Substitutions in a nanobody against a bacterial CSD domain-containing protein

The target is a bacterial CSD domain-containing protein: MQKGIIKKIDYIKGFGFILTEDEDEVFFNFRDVHPKFKNKVFKEGETVGFDLKREMKGDRAINLRQV

The starting nanobody, numbered sequentially along its chain, is: QVQLVESGGGLVQPGGSLRLSCVASGFTSSSDSLASYGWFRQAPGKEREGLSRIDYRSGSSTSYSDSVKGRFTISRDNAKNTVYLQMNSLKPEDTAVYYCARFVPDYTGGGLKDYWGQGTQVTVSS

Predicted structure:
């Protein structure tokens, strides 16, 4: 599990970006929020936990969760 | 204008080496700090295959596909806006068009914007 800060979130389109501790930005989709927290309204500036799914075209955050 | 230009391809014998270069231009310095770069290849009749990726501005995080791990090395020179692929121990099955790609966050649509070069041919043959 890694931690980061939500930098951007689009509630209408259902996605956001997390600024990681390494100063990278990682995309997440609302589909990839951890099931336990699927009803939570995440906000910009909030510290969150996530798992990194690494792909050749780029990483994405999955299992997004409250910490 | 955003451009990626690959070079360094050519004909090489099995067991040989080549170094590919990808020069990026037309990007702002702030967007470059968020960019990642990858090398891909496509052989005739096959789908494009991802080979290697280098993340974030200092170039300290790299990934490789199993097909090239140990033989290929990705690197980056920030001063030259250039990404390299060092290819060693080349095999006939490495014959393909090699593409450089750049990926940046897409804050409007989500996910990533991707930019591609035109490709450079690598042929490994006796």

All structures and affinity changes here are computed, and only experiments could confirm them.

What happens with Leu34→Gly in the nanobody's CDR1 loop and Leu112→Arg in CDR3? Leu34 rests against target Glu25, while Leu112 only grazes target Lys57 and Gly58.

Prediction: Affinity increases, and this variant becomes the current lead. Arg112 lies against target Lys57 and Gly58 and hydrogen bonds to the backbone of Glu25 and Asp59. Gly34 makes little contact, but its neighbor Ser33 gains a hydrogen bond to target Glu25. Arginine's longer reach or the room freed by glycine could each contribute.

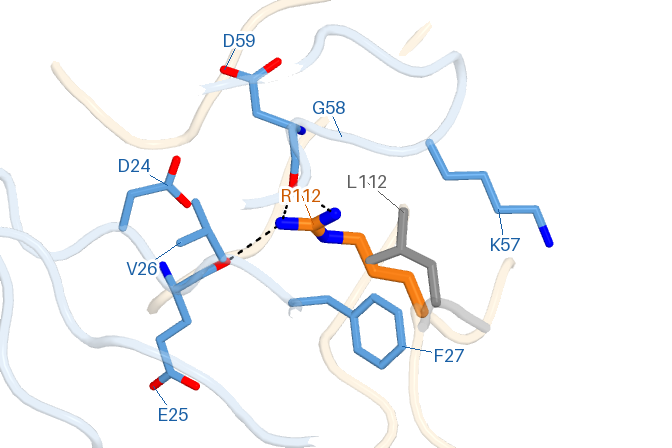
Leu112→Arg near target Glu25, Lys57, Gly58 and Asp59, with the old side chain gray, the new one orange and target residues blue. Dashes in these pictures mark polar contacts in a single prediction; the text goes by what most predictions agree on, which may be fewer bonds.

How do Arg53→Lys in CDR2 and Asp106→Glu in CDR3 fare? Arg53 forms a salt bridge with target Asp59, hydrogen bonds to the Glu55 backbone and touches Gly58, close to the similarly charged Arg54. Asp106 brushes target Phe15 and Phe17.

Prediction: Affinity decreases sharply, and no reliable binding arrangement emerges. Both substitutions preserve charge, so side-chain shape probably matters at one or both positions.

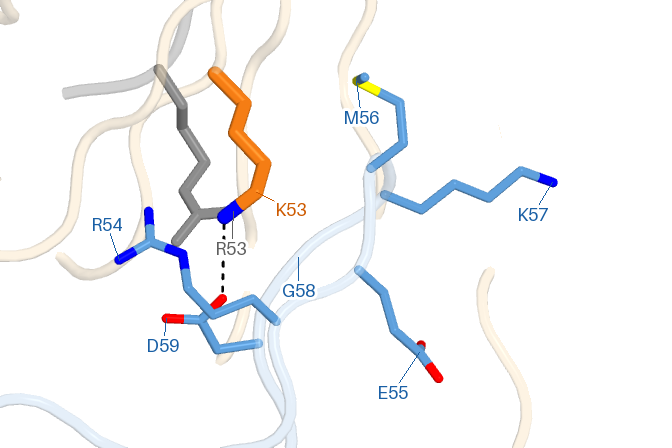
Arg53→Lys beside target Arg54 through Asp59.

What does Asp114→Gln do? This CDR3 aspartate sits against target Lys57 and forms a salt bridge with it.

Prediction: Affinity is essentially unchanged, and the current lead keeps Asp114. Glutamine hardly reaches target Lys57, but nanobody Phe40 and Trp116 now contact that lysine, which may offset the lost charge pair.

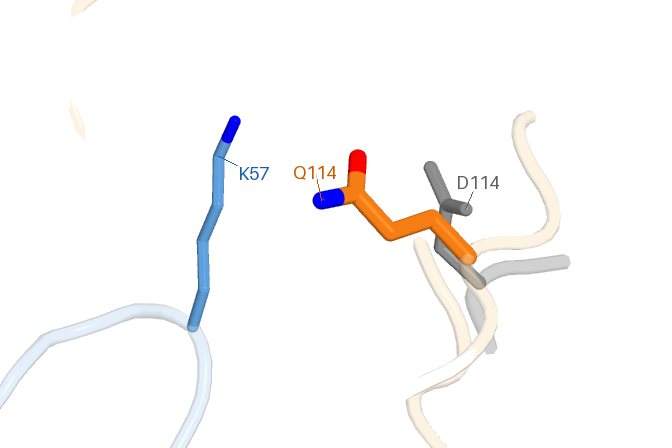
Asp114→Gln beside target Lys57.

What about Arg53→Gln alone? The arginine links CDR2 to the target's Asp59 side chain and Glu55 backbone.

Prediction: There is a large decrease in affinity, and the nanobody cannot be placed with confidence. This variant isolates position 53. Glutamine can hydrogen bond but is shorter and uncharged, so it probably cannot reproduce arginine's hold on both partners.

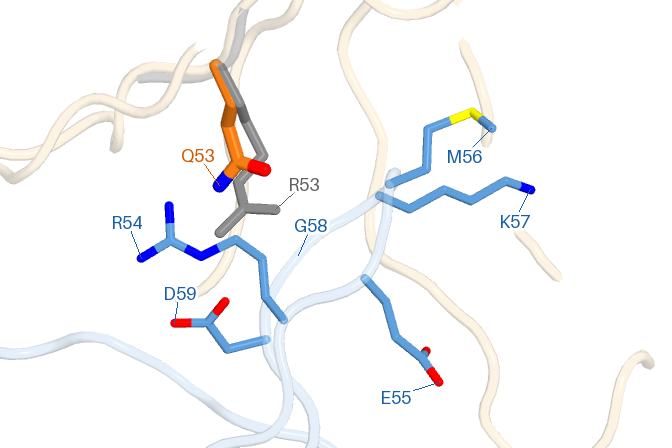
Arg53→Gln overlaid on the current lead's pose, with target Arg54 through Asp59.

How does the nanobody respond to Arg53→Leu with Phe103→Tyr? Arg53 pairs with target Asp59, and Phe103 in CDR3 leans on target Lys57.

Prediction: Affinity decreases steeply, with no dependable model of the complex. Leucine offers neither charge nor side-chain hydrogen bonds. Losing arginine could account for the result, leaving the tyrosine's effect unknown.

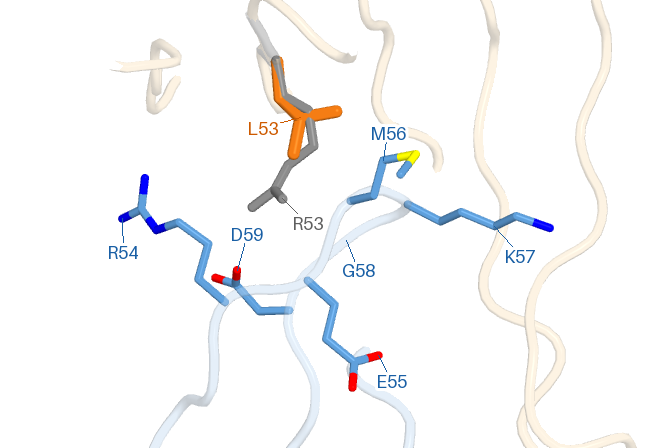
Arg53→Leu superimposed on the current lead's pose, near target Glu55, Gly58 and Asp59.

What follows from Arg57→Gly and Lys113→Gly? Nanobody Arg57, in CDR2, lies against target Asp22 and Asp24, whereas Lys113 in CDR3 has no consistent target contact.

Prediction: Affinity decreases greatly, and the binding position becomes uncertain. Removing a positive side chain from an acidic patch is a plausible cause, although two new glycines could also loosen the loops.

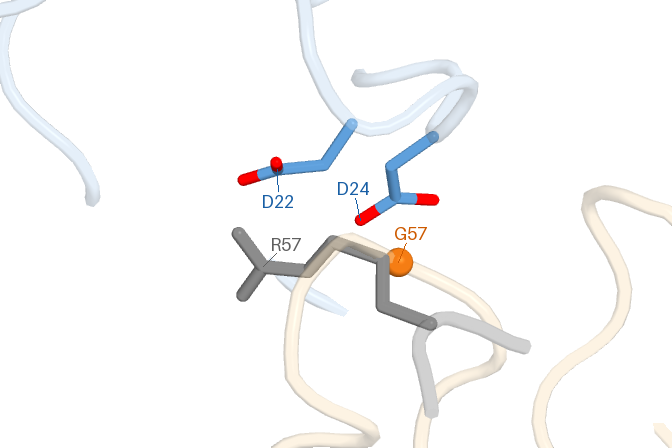
Arg57→Gly overlaid on the current lead's pose, beside target Asp22 and Asp24.

What is the effect of Ser33→Thr with Thr108→Leu? Ser33 in CDR1 hydrogen bonds to target Glu25 and the Glu23 backbone. Thr108 in CDR3 uses its own backbone to bond to target Lys13.

Prediction: Affinity decreases. Leu108 preserves the backbone bond, but Thr33 has no lasting contact with the target. Threonine's extra methyl group may fit poorly here, though the leucine cannot be ruled out.

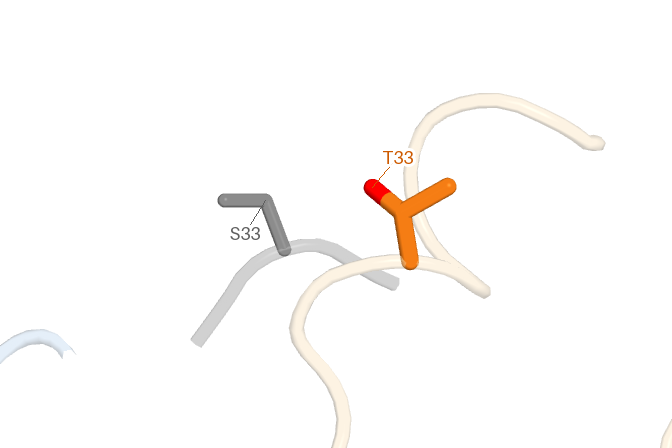
Ser33→Thr with the current lead laid onto the variant's pose, and no target residue close enough to draw.

Where do Gly34→Leu and Arg57→Tyr take the design? Gly34 skims target Glu23, Asp24 and Glu25, and nanobody Arg57 contacts target Asp22 and Asp24.

Prediction: The pair brings a sharp decrease in affinity and no trustworthy pose. Leu34 is compatible with a modelled interface in the starting design, which casts suspicion on losing Arg57, but neither substitution is tested alone.

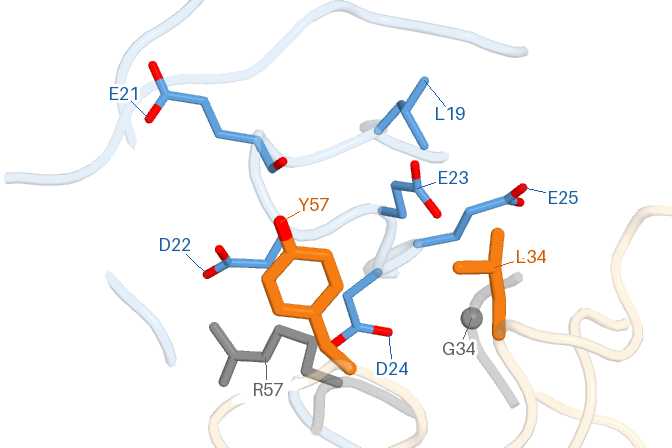
Arg57→Tyr and Gly34→Leu overlaid on the current lead's pose, near target Leu19 and Glu21 through Glu25.

What comes of Asp55→Asn and Ser61→Thr in CDR2? Asp55 sits near two other negative side chains, target Asp24 and Asp59. Ser61 has no regular partner on the target.

Prediction: Affinity increases, and both substitutions join the current lead. Asn55 lightly touches target Asp24, Thr61 makes no steady contact, and nanobody Ser33 gains a hydrogen bond to target Lys7. The likeliest explanation is relief of charge repulsion, since asparagine is a neutral residue of nearly the same shape as aspartate.

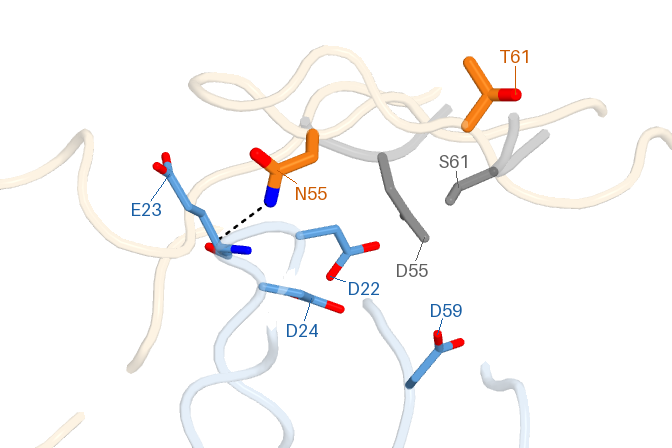
Asp55→Asn and Ser61→Thr with target Asp22, Glu23, Asp24 and Asp59.

How do Gly110→Thr and Arg112→Gly play out in CDR3? Gly110 grazes target Phe15 and Phe27. Arg112 contacts target Lys57 and Gly58 and bonds to the Glu25 and Asp59 backbone.

Prediction: Affinity decreases substantially, leaving no well-defined complex. Glycine removes the side chain behind those contacts, while threonine adds bulk near the target's aromatic rings. Either could be responsible.

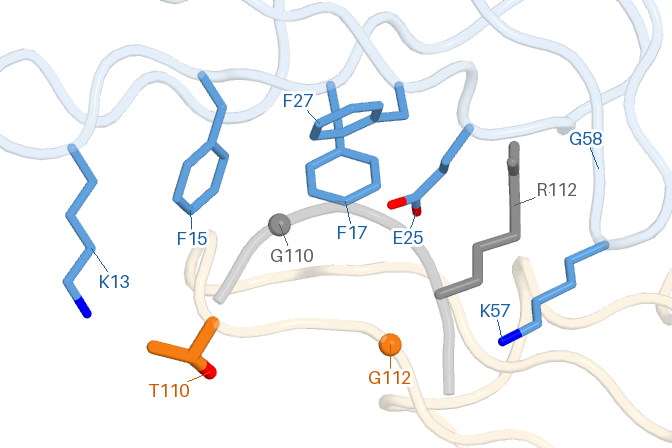
Arg112→Gly and Gly110→Thr overlaid on the current lead's pose, near target Phe15, Glu25, Phe27 and Lys57.

What changes with Ser60→Tyr and Tyr107→Asn? Ser60 in CDR2 just reaches target Asp22. Tyr107 in CDR3 hydrogen bonds to target Lys7 and Glu25 and rests on Lys8 and Phe17.

Prediction: Affinity decreases sharply, and the nanobody shifts on the target. Tyr60 touches and hydrogen bonds to target Arg54, while Asn107 ends up against target Lys13 and Phe15. Asparagine is probably too small to combine ring packing and polar contacts as tyrosine does, although Tyr60 may also drive the movement.

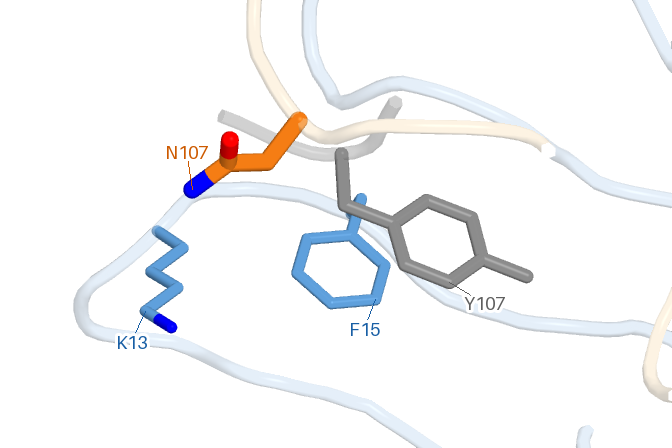
Tyr107→Asn near target Lys13 and Phe15, with the current lead laid onto the variant's pose.

What does Arg112→Phe do by itself? The arginine hydrogen bonds to the target backbone at Glu25 and Asp59 and lies along Lys57 and Gly58.

Prediction: Affinity increases greatly, making this variant the current lead. Phe112 gives up the hydrogen bonds but keeps contact with target Lys57 and Gly58 and adds Phe17 and Phe27. Nanobody Asn55 and Ser60 also gain hydrogen bonds to target Arg54. Covering the target's exposed rings with another hydrophobic ring appears to be worth more than arginine's polar contacts, which must compete with water.

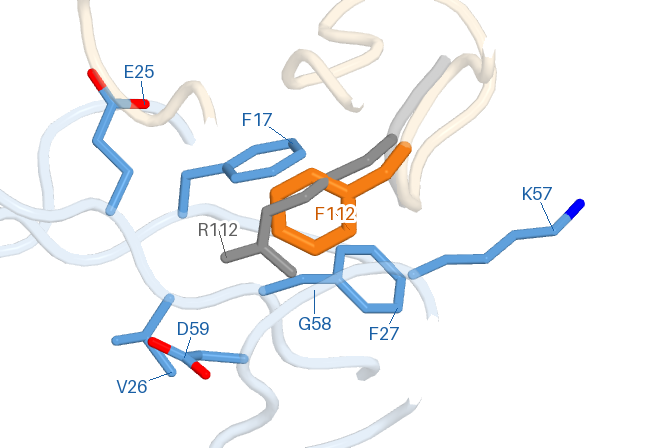
Arg112→Phe among target Phe17, Glu25, Phe27, Lys57 and Gly58.

How do Ser33→Gln and Arg53→Tyr compare with the current lead? Ser33 hydrogen bonds to target Lys7 and Glu25. Arg53 pairs with target Asp59, bonds to the Glu55 backbone and touches Lys57 and Gly58.

Prediction: A large decrease in affinity follows. Gln33 keeps the bond to target Lys7 and touches Leu19, but loses Glu25. Tyr53 lies along target Arg54, Glu55 and Met56, with a hydrogen bond to Asp59 replacing the salt bridge. The result fits a specific need for arginine at 53, though Gln33 may share the cost.

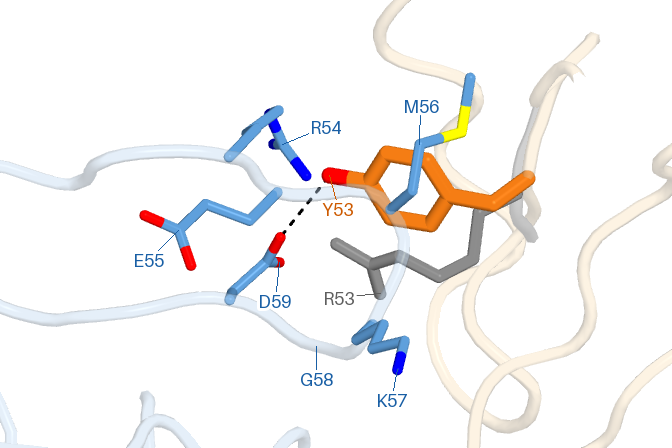
Arg53→Tyr alongside target Arg54 through Asp59.

What happens with Gly110→Ile? The glycine makes only glancing contact with target Phe15, Phe17 and Phe27.

Prediction: Affinity decreases steeply, and the nanobody changes position. Ile110 sits away from the rings, barely reaching target Arg31 and Arg60, and nanobody Ser33 loses its bond to target Lys7. There may be no room for a branched side chain, or the loop may need a backbone shape that glycine allows.

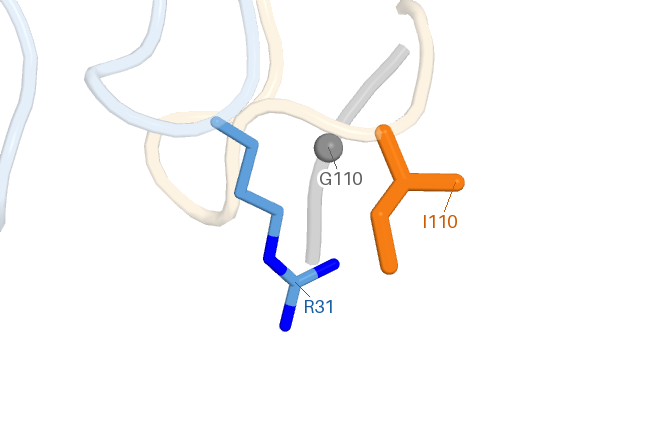
Gly110→Ile near target Arg31, with the current lead laid onto the variant's pose.

What about Ser60→Glu? In the current lead, this serine hydrogen bonds to target Arg54.

Prediction: Affinity stays about level, so Ser60 is retained. Glu60 forms a salt bridge with target Arg54, but nanobody Asn55 loses its hydrogen bond to the same residue. One interaction may simply replace another.

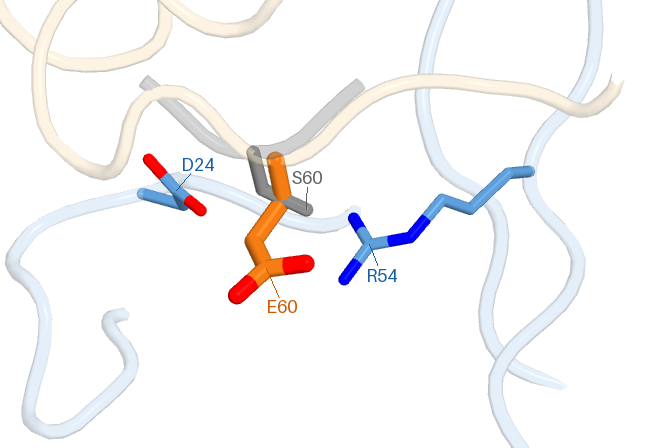
Ser60→Glu with target Asp24 and Arg54.

How does Gly110→Tyr fare? The glycine sits at the edge of the target's cluster of Phe15, Phe17 and Phe27, scarcely touching it.

Prediction: Affinity decreases greatly, and the pose moves. Tyr110 settles against target Arg31, and the bonds from nanobody Ser33 to target Lys7 and from Asn55 to target Arg54 disappear. Together with the isoleucine result, this suggests that position 110 cannot accommodate bulk, aromatic or otherwise.

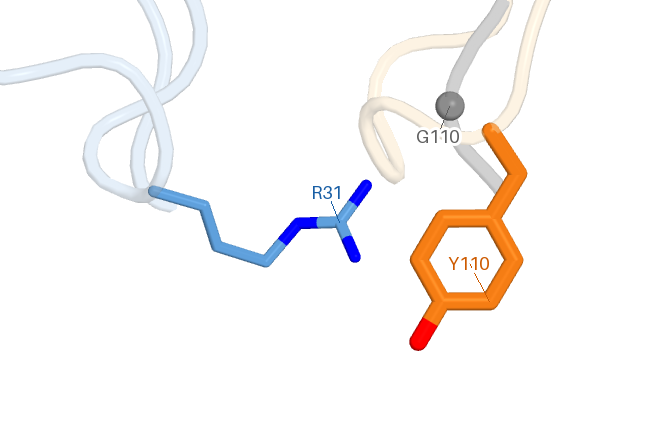
Gly110→Tyr beside target Arg31, with the current lead laid onto the variant's pose.

What results from Ser60→Asp with Tyr107→Asp? Ser60 bonds to target Arg54, and Tyr107 contacts target Lys7, Lys8, Phe17 and Glu25.

Prediction: Affinity decreases sharply as the nanobody repositions. Asp60 has no stable contact, while Asp107 forms a salt bridge with target Lys13 and touches Phe15. As with asparagine at 107, losing the tyrosine's contacts is a likely cause, though the paired substitution again prevents a firm assignment.

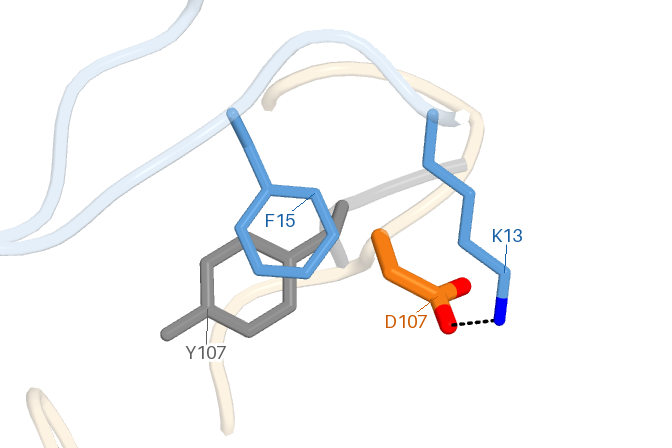
Tyr107→Asp near target Lys13 and Phe15, with the current lead laid onto the variant's pose.

What is the effect of Phe103→Gln and Tyr107→Trp? Phe103 rests on target Lys57. Tyr107 lies against target Lys8 and Phe17 while hydrogen bonding to Lys7 and Glu25.

Prediction: This pair decreases affinity. Gln103 hydrogen bonds to the target backbone from Met56 to Gly58. Trp107 contacts target Phe17 and Glu25 but makes neither of tyrosine's hydrogen bonds. Keeping a ring may explain why the loss is smaller than with asparagine or aspartate at 107, although the accompanying substitutions differ.

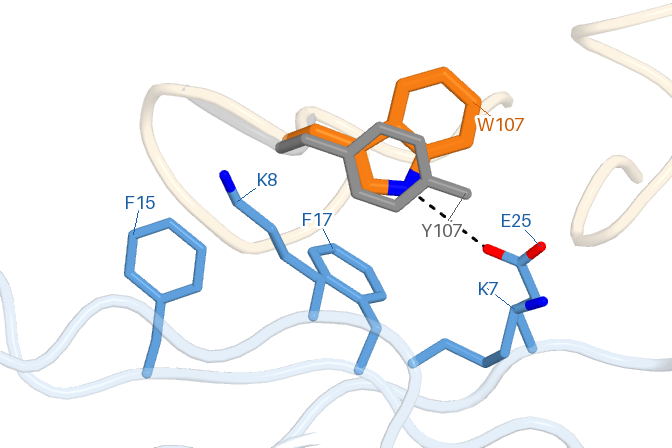
Tyr107→Trp among target Lys7, Lys8, Phe15, Phe17 and Glu25.

What do Gly111→Tyr and Phe112→Ser do together? Gly111 in CDR3 brushes target Phe17 and Phe27, and Phe112 presses against both, as well as Lys57 and Gly58.

Prediction: The decrease in affinity is large, and no convincing pose is found. Serine probably cannot replace the ring's hydrophobic packing, and tyrosine at 111 may also crowd the loop.

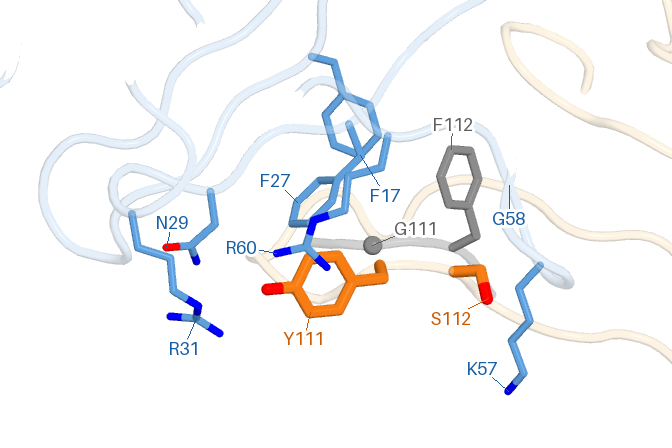
Phe112→Ser and Gly111→Tyr overlaid on the current lead's pose, near target Phe17, Phe27, Lys57 and Gly58.

The best design overall carries Leu34→Gly, Asp55→Asn, Ser61→Thr and Leu112→Phe. Its predicted affinity is far higher than that of the starting nanobody, and its interface is modelled with confidence.

Its sequence is: QVQLVESGGGLVQPGGSLRLSCVASGFTSSSDSGASYGWFRQAPGKEREGLSRINYRSGSTTSYSDSVKGRFTISRDNAKNTVYLQMNSLKPEDTAVYYCARFVPDYTGGGFKDYWGQGTQVTVSS

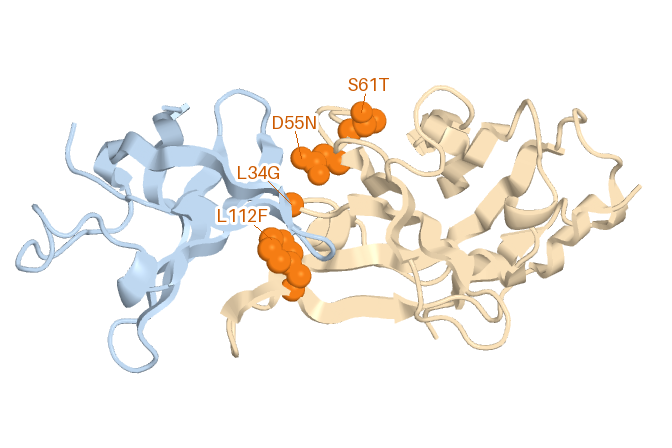
The whole final complex, with the target pale blue, the nanobody pale orange and side chains that differ from the start as orange spheres.

The predictions favor a binder that covers the target's exposed strand surface with aromatic residues from CDR3. Phenylalanine at 112, against target Phe17 and Phe27, gives the clearest gain. Tyrosine at 107 appears well suited because it both contacts target Phe17 and hydrogen bonds to Lys7 and Glu25. Between them, nanobody position 110 is best left as glycine.

Around those rings, the predictions favor closely matched polar residues. Nanobody position 53 calls for arginine, which engages target Asp59 and the Glu55 backbone, and every variant replacing it fares much worse. Paired substitutions give more tentative support to a neutral Asn55 near target Asp24 and Asp59, an Arg57 beside the target's acidic stretch from Asp22 to Asp24, and small residues at nanobody positions 33 and 34, where serine bonds to target Lys7 and Glu25.

On the binder, the predictions argue against bulk at 110 and, less directly, against small side chains at 107 or 112 and negative charge at 55. Salt bridges are not equally valuable: adding one at position 60 or removing one at 114 leaves predicted affinity about the same.